A glutamate in a loop between helices marks this site on the target, a DUF4298 domain-containing protein from Pasteurellaceae: it sits beside an aspartate, where the heavy chain (HC) and light chain (LC) of an antibody Fv converge. Nothing here is measured in the laboratory; every structure and every outcome is a computed prediction.

Target sequence: MLSKARLEQITKMEDILNETNDFLAEAEAFLEKWQAFLPKMETLERYYFDGDWREDYAAYEQGEIPPDLPCGVLGEDPVFNASVMQRELAVQWLKLISRILDNNK

Starting Fv: VH: EVQLVQSGAEVKKPGASVKVSCKASGYTFTDLPIHWVRQAPGQGLEWIGGILLIHDIIKYRQKFQGRVTMTADTSTSTVYMELSSLRSEDTAVYYCARLSHFRLPGYYTQAIGVWGQGTLVTVSS VL: DVQVTQSPSSLSASVGDRVTITCRSSQSAKDYFGYNQLSWYLHKPGKAPQLLIYEASNRVSGVPDRFSGSGSGTDFTLTISSLQPEDFATYYCMQRRDTRATFGQGTKVEIK

Modelled complex:
Amino acid sequence: MLSKARLEQITKMEDILNETNDFLAEAEAFLEKWQAFLPKMETLERYYFDGDWREDYAAYEQGEIPPDLPCGVLGEDPVFNASVMQRELAVQWLKLISRILDNNK
Amino acid sequence: EVQLVQSGAEVKKPGASVKVSCKASGYTFTDLPIHWVRQAPGQGLEWIGGILLIHDIIKYRQKFQGRVTMTADTSTSTVYMELSSLRSEDTAVYYCARLSHFRLPGYYTQAIGVWGQGTLVTVSS
Amino acid sequence: DVQVTQSPSSLSASVGDRVTITCRSSQSAKDYFGYNQLSWYLHKPGKAPQLLIYEASNRVSGVPDRFSGSGSGTDFTLTISSLQPEDFATYYCMQRRDTRATFGQGTKVEIK
């Protein structure tokens, strides 16, 4: 029969393993959500950088947009800022991934 | 690191023009607007105009409309501000400045966070 | 053009004093998402302006916590809770709307 101290250590490791499994399931689910969201982000970025945004902005300046239409997307900054934020989060993920992979060596 | 380096001091006569350069480094030049701000002796900071290169959006303060032209050369990462029909009251230190991103929860915002060293323009007979 | 008015235009104060500067804009500083595009700058002769506060109330990293900003919409306040010798300078609020920007006329804080 193992000592009480060894049995308590086994219980503690079992608890950590259960927490680990729950965490990894959440991480996998979020990865899938981000992958599924990418086409929407790409659509928004294409509109701003390579699409009709500039023409719609000019129409907004000329008063051609109904005043009650939500048009925050026609601000100069919001889509660009969201694009920057996604890039910064991606950099943070790369740093985290690098740390995890170094530890598995 | 982000830097804005401006051209040197200028002395001009009334009626002439001045063109001040602002060379940017340390970031993707076209990403963020460049602004021009001046301060005359004994006066406050005065916004002159700004340029967003991504979309060729150029805005001038109304009082400078018709006298100021802002241009850029992407091959040298340089913005220019030209002020014509100079008067003695145009004597000032001229700054170029760039917006910087600042993080809020779930959002970035922008404020002018990087400044050039300033260029003294003196207009005198 | 947006008009931005500071009050007072100048003030005299002693080290350790609490200083309050107000900024009023002719148009709301809120962007479409509700963020106030209003910032505060410190400016000393011979130096470039220095950003202190962005989005009305957020201190830039490295700015002492004696500086605080408050307000929303059209009315904003910069407070220096205990004035230090290095704080004698001119202070500006600035409202930005996309590429357009407007500075207040400035508030000169002088030693008494």

Numbering is sequential along each chain, and residues marked HC or LC belong to the binder. Each candidate is built on and compared with the incumbent, the best design so far.

## Candidate 1: LC R96P and LC D98N

In CDR-L3, LC Arg96 forms a salt bridge with target Asp77, while LC Asp98 hydrogen-bonds to the backbone of target Glu76, close to both acids. The predicted affinity class for LC R96P with LC D98N is severely compromised, and the incumbent stays. No reliable pose emerges. Losing the salt bridge is a plausible cause, but the two substitutions cannot be separated.

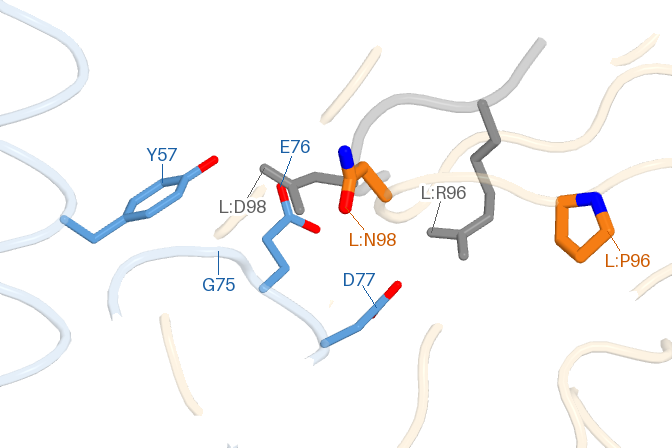
LC R96P and LC D98N near target Glu76 and Asp77, with old side chains gray, new ones orange and target residues blue. Here and below, any dashes link polar atoms that lie close in one sampled model; a bond that most other predictions lack is treated as absent in the text.

## Candidate 2: LC D98R

LC D98R reverses the charge of the aspartate lying against target Glu76 and near Asp77. If it is made, the Fv is predicted to bind far worse, so it is dropped. The complex cannot be modelled with confidence. Although arginine complements the nearby acids, the short aspartate's fit and backbone hydrogen bond may matter more than charge.

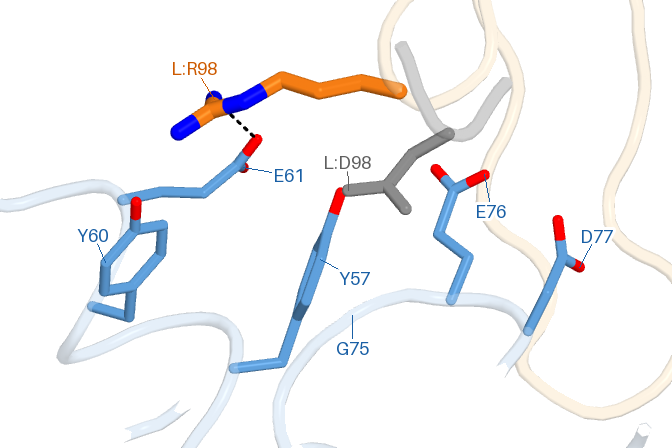
LC D98R with target Tyr57, Glu61, Glu76 and Asp77.

## Candidate 3: HC K59Y

HC Lys59, in CDR-H2, pairs with Glu61 on a target helix. In simulations of the complex, the HC K59Y variant is predicted to bind much less favorably than the incumbent, which is retained. The variant's placement is uncertain, but neutral tyrosine cannot form the salt bridge, a likely reason for the loss.

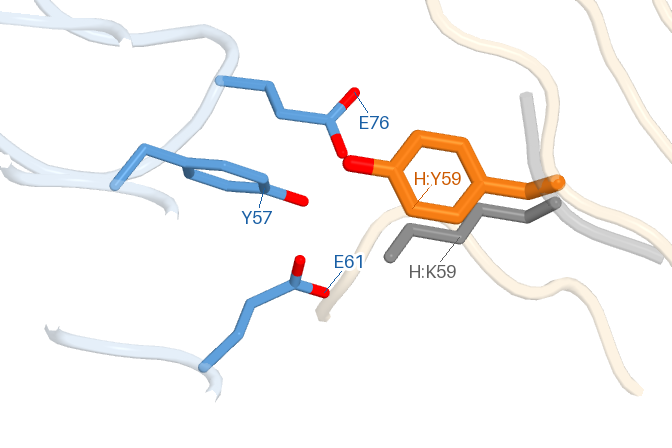
HC K59Y, laid onto the earlier design's pose, with target Tyr57, Glu61 and Glu76.

## Candidate 4: LC Y32G

LC Tyr32, in CDR-L1, rests against target Pro70 and Gly72. LC Y32G on the binder leaves predicted binding flat and is not kept. Glycine makes no persistent contact, which suggests that the ring's packing contributes little.

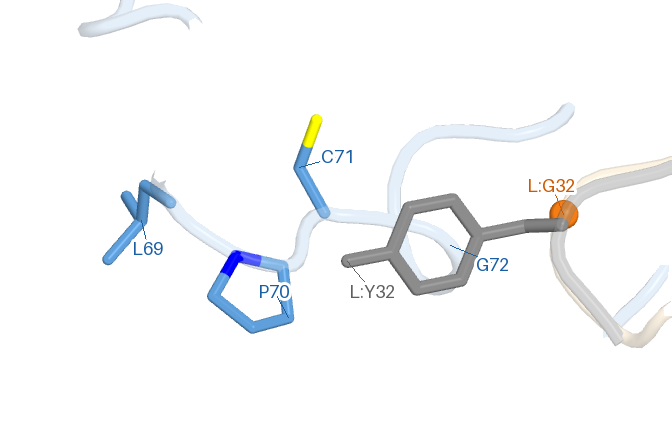
LC Y32G beside target Leu69, Pro70, Cys71 and Gly72.

## Candidate 5: HC Y107R

HC Tyr107, in CDR-H3, only grazes target Asn81 and Met85. Were the binder to take on HC Y107R, the expected result would be an improvement in binding, and this candidate becomes the incumbent. The arginine merely brushes target Met85, so direct contacts do not explain the gain. Longer-range attraction to the acidic surface is one possibility.

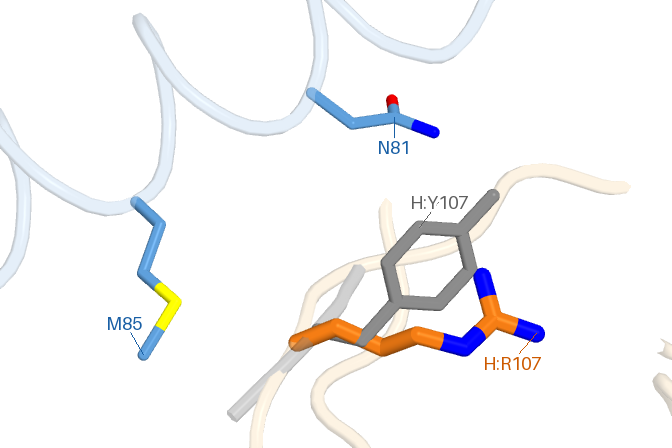
HC Y107R near target Asn81 and Met85.

## Candidate 6: LC F33V and LC D98F

LC Phe33, in CDR-L1, lies against target Gly72 and Pro78. LC Asp98 contacts target Gly75 and Glu76, hydrogen-bonding to the latter's backbone. Computed affinity for LC F33V with LC D98F is heavily compromised, and both are discarded. No dependable pose results. Removing the aspartate may again be costly, although the smaller valine could also give up useful packing.

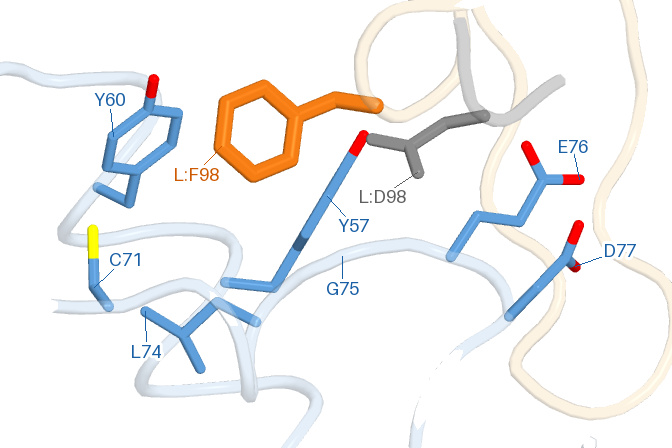
LC D98F with target Tyr57, Gly75, Glu76 and Asp77.

## Candidate 7: HC H55Y

HC His55, in CDR-H2, nestles among target Tyr48, Trp53 and Arg54. Its side chain hydrogen-bonds to the Tyr48 backbone, and its own backbone to Arg54. If HC H55Y is made, modelled binding becomes far worse, so histidine stays. The new contacts cannot be assigned reliably. Tyrosine is probably too long to reproduce the imidazole's hydrogen bond in this space.

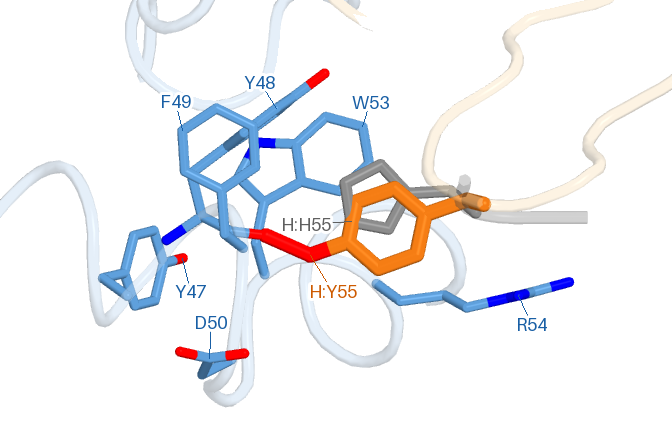
HC H55Y among target Tyr48, Phe49, Trp53 and Arg54.

## Candidate 8: HC L52R and HC T109Q

HC Leu52, in CDR-H2, leans on target Glu76, and HC Thr109, in CDR-H3, scarcely reaches target Asn81. In simulations, the variant with HC L52R and HC T109Q is predicted to bind more favorably than the incumbent and replaces it.

HC Arg52 keeps the packing and adds salt bridges to target Glu76 and Asp77, whereas HC Gln109 has no stable contact. Elsewhere, HC Arg103 gains a salt bridge to target Glu88, HC Ile54 shifts from target Phe49 to Tyr48 and Phe80, and HC Leu32 leaves Phe80. Charge pairing at the acidic center is the likeliest explanation, though neither substitution is tested alone.

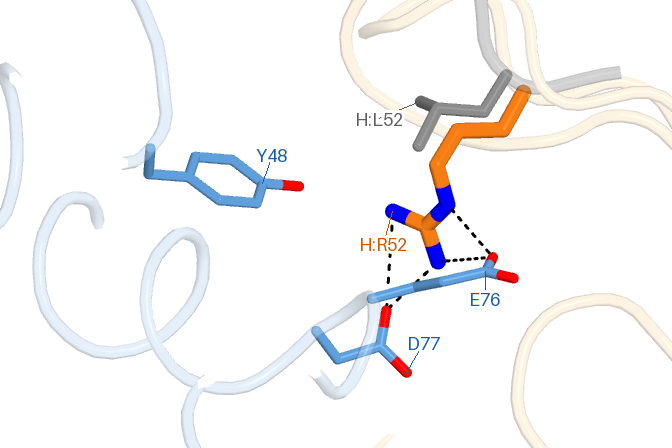
HC L52R with target Tyr48, Glu76 and Asp77.

## Candidate 9: LC F33Y

LC F33Y adds a hydroxyl to the ring that meets target Gly72 and Pro78. With it on the binder, predicted binding is level with the incumbent, which stays. Tyrosine touches the same residues, so the hydroxyl appears to be tolerated without adding anything.

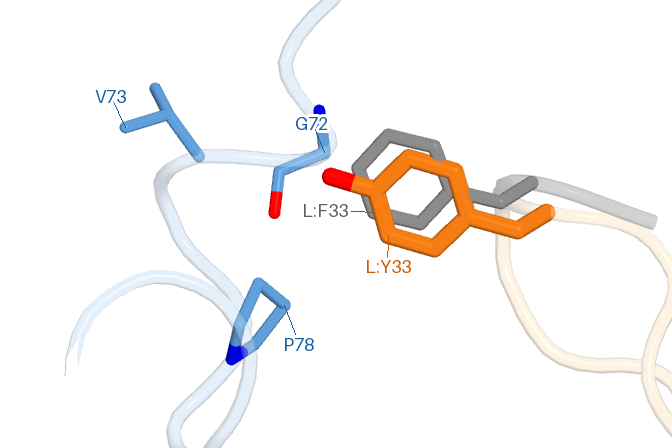
LC F33Y beside target Gly72, Val73 and Pro78.

## Candidate 10: HC D56I and HC R103Y

HC Asp56, in CDR-H2, has only marginal contact with target Arg54. HC Arg103, in CDR-H3, lies along target Met85 and pairs with Glu88. Were the binder to adopt HC D56I and HC R103Y, a loss of binding would be expected, so neither is carried forward. The isoleucine remains peripheral, and the tyrosine only skims target Met85. The missing arginine contacts may be responsible, but a cost from HC D56I cannot be excluded.

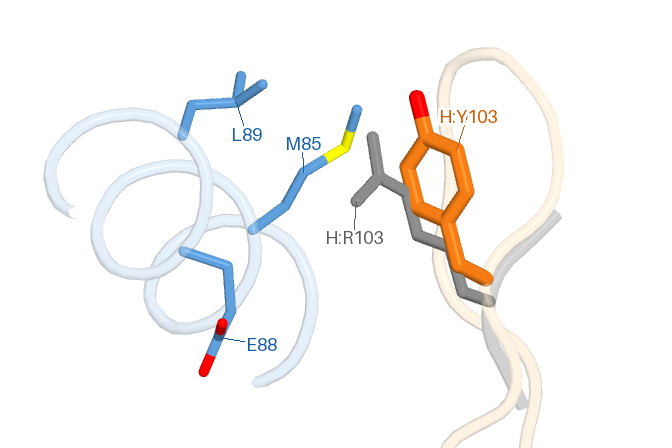
HC R103Y near target Met85, Glu88 and Leu89.

## Candidate 11: HC L99N

HC Leu99, in CDR-H3, makes only glancing contact with target Asp77. The predicted affinity class for HC L99N is severely compromised, and leucine is retained. Asparagine holds no lasting contact, and its neighbors rearrange. HC His101 trades packing against target Phe80 for a hydrogen bond to Glu88, HC Tyr108 leaves target Met85, and HC Gln110 switches from packing to hydrogen bonding with target Asp77. The leucine probably supports the loop's shape.

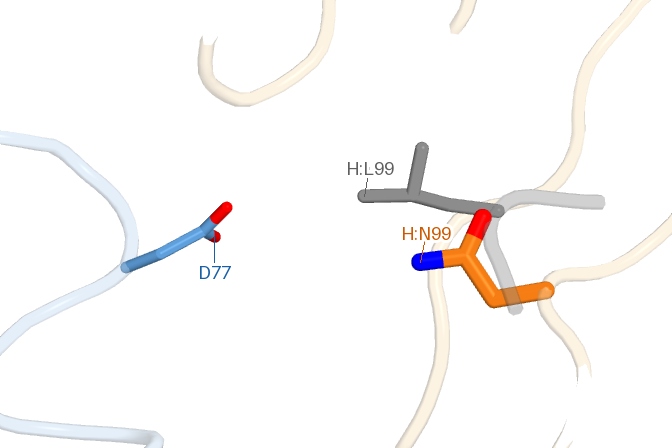
HC L99N near target Asp77.

## Candidate 12: HC I57K

HC Ile57, in CDR-H2, fits against target Trp53, Tyr57 and Glu76. If HC I57K is made, the Fv is expected to bind worse, and the incumbent stands. Lysine keeps the aromatic contacts but loses target Glu76 instead of pairing with it, and HC Ile54 loses target Tyr48. New hydrogen bonds from HC Arg52 and LC Asp98 apparently fail to compensate. A branched hydrophobic side chain seems better suited to this largely aromatic patch.

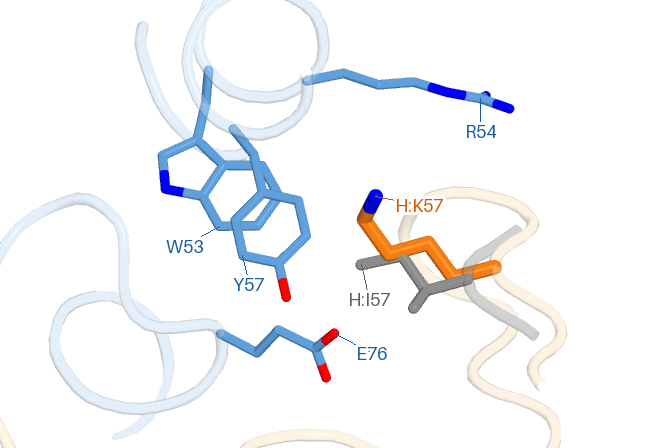
HC I57K with target Trp53, Arg54, Tyr57 and Glu76.

## Candidate 13: HC R103W

HC R103W puts an indole in place of the arginine that contacts target Met85 and Glu88. In simulations, this variant is predicted to bind less favorably than the incumbent and is set aside. Tryptophan finds no consistent partner, and packing also lapses between HC Gln110 and target Asp77, LC Tyr32 and target Pro70, and LC Phe33 and target Gly72. A bulky neutral ring probably suits this position less than a flexible cation does.

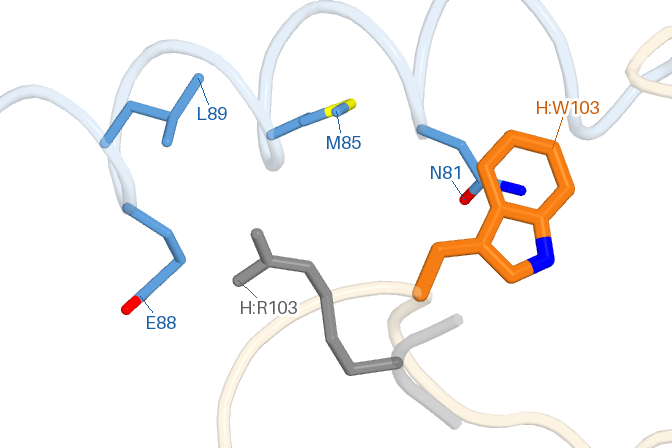
HC R103W near target Asn81, Met85, Glu88 and Leu89.

## Candidate 14: HC H101L

HC His101, in CDR-H3, touches target Phe80 and hydrogen-bonds to Asn81. HC H101L on the binder sends predicted binding up, making this the new incumbent. Leucine covers target Phe80 and Val84, HC Leu32 returns to Phe80, and the HC Tyr108 backbone gains a hydrogen bond to target Asn81. HC Arg103 loses its salt bridge to target Glu88. A better match to the hydrophobic helix face likely outweighs the polar contacts surrendered.

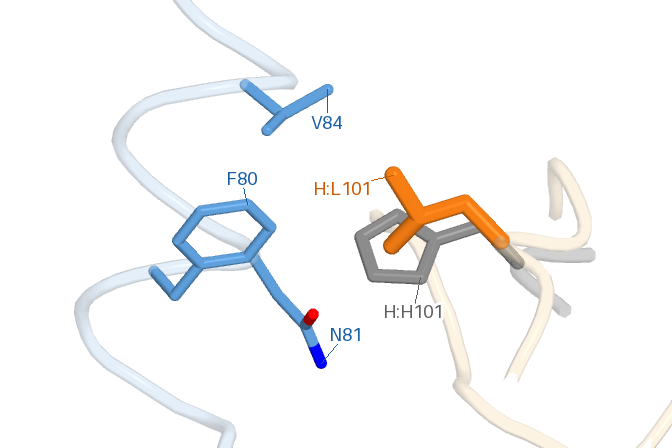
HC H101L with target Phe80, Asn81 and Val84.

## Candidate 15: HC G106I and HC Q110R

In CDR-H3, HC Gly106 just reaches target Met85, while HC Gln110 rests on target Asp77 and hydrogen-bonds to Asn81. Were the binder to take on HC G106I and HC Q110R, the predicted result would be a large loss of binding, so both are dropped. Neither new side chain engages the target steadily, and HC Leu32 and HC Arg103 lose target Phe80 and Met85, respectively. Either the missing glutamine contacts or a loop strained by replacing glycine could account for this.

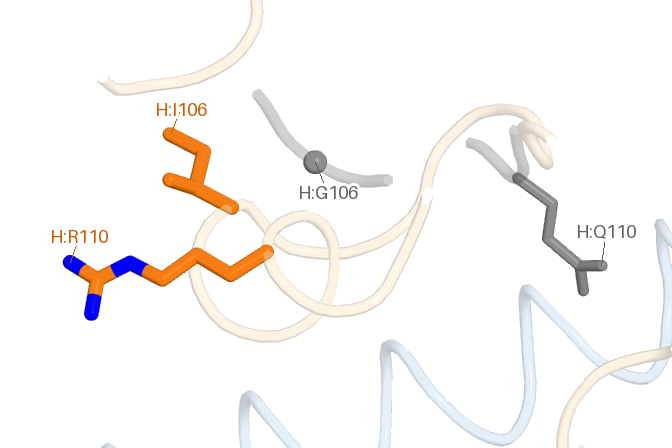
HC G106I and HC Q110R, with the old binder laid onto the new pose and no target residue near enough to draw.

## Candidate 16: LC Y32H

In the incumbent, LC Tyr32 contacts target Gly72. The computed affinity class for LC Y32H is essentially unaltered, and tyrosine stays. Histidine hydrogen-bonds to target Tyr60 and lies against Cys71 and Gly72. Since neither adding contacts nor removing them with glycine makes a clear difference, the position appears permissive.

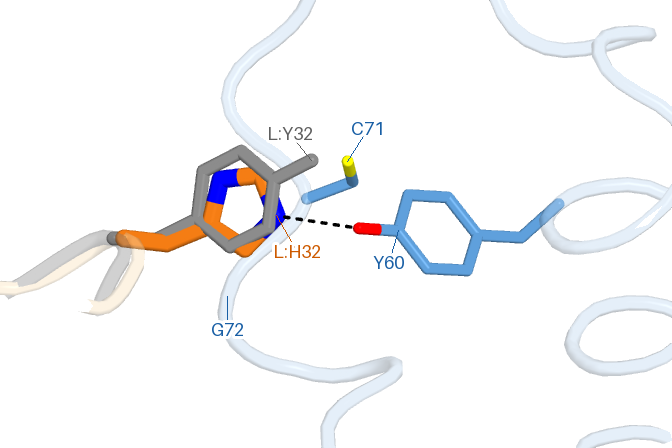
LC Y32H with target Tyr60, Cys71 and Gly72.

## Candidate 17: HC R103K

HC Arg103 now rests on target Met85 without a salt bridge. If HC R103K is made, the Fv is predicted to bind about equally well, and the incumbent is unchanged. Lysine preserves that contact, consistent with a preference for a long, flexible, positive side chain.

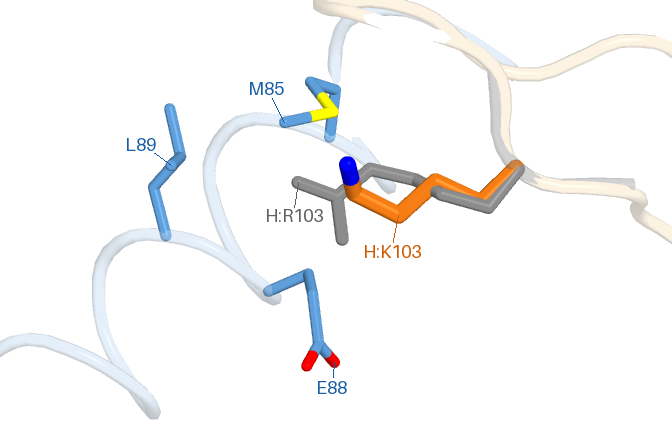
HC R103K near target Met85, Glu88 and Leu89.

## The best design

Candidate 14 is the best overall, carrying HC L52R, H101L, Y107R and T109Q with an unchanged LC. Its interface is modelled confidently, and its predicted binding is far better than that of the starting Fv.

Final Fv: VH: EVQLVQSGAEVKKPGASVKVSCKASGYTFTDLPIHWVRQAPGQGLEWIGGIRLIHDIIKYRQKFQGRVTMTADTSTSTVYMELSSLRSEDTAVYYCARLSLFRLPGRYQQAIGVWGQGTLVTVSS VL: DVQVTQSPSSLSASVGDRVTITCRSSQSAKDYFGYNQLSWYLHKPGKAPQLLIYEASNRVSGVPDRFSGSGSGTDFTLTISSLQPEDFATYYCMQRRDTRATFGQGTKVEIK

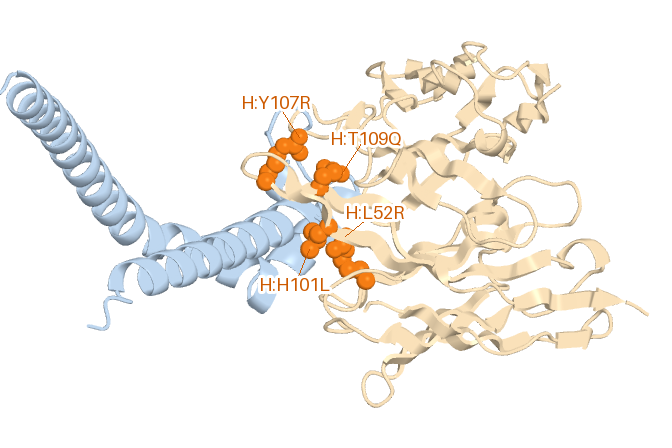
The whole final complex, with the target pale blue, the binder pale orange and side chains that differ from the start as orange spheres.

## What the target wants

At the acidic center, the predictions favor well-placed cations: HC Arg52 against target Glu76 and Asp77, LC Arg96 against Asp77, and HC Lys59 against nearby target Glu61. The evidence for both arginines comes from paired substitutions. Positive charge is not favored everywhere, since LC Asp98, which bonds to the target backbone, fares far better than arginine there.

On the helices, the predictions favor close fit. This means compact, hydrogen-bonding HC His55 at target Tyr48, hydrophobic HC Ile57 on target Trp53 and Tyr57, and aliphatic HC Leu101 on target Phe80 and Val84. HC Tyr108 and HC Gln110 supply hydrogen bonds to target Asn81. Arginine or lysine suits HC position 103, and HC Arg107 and HC Leu99 are preferred despite minimal contact. LC position 32 tolerates varied side chains, and LC position 33 accepts phenylalanine or tyrosine.

The predictions argue against large aromatics at HC positions 55, 59 and 103, lysine at HC 57, asparagine at HC 99, bulky replacements for LC Asp98, and enlarging HC Gly106 and HC Gln110 together.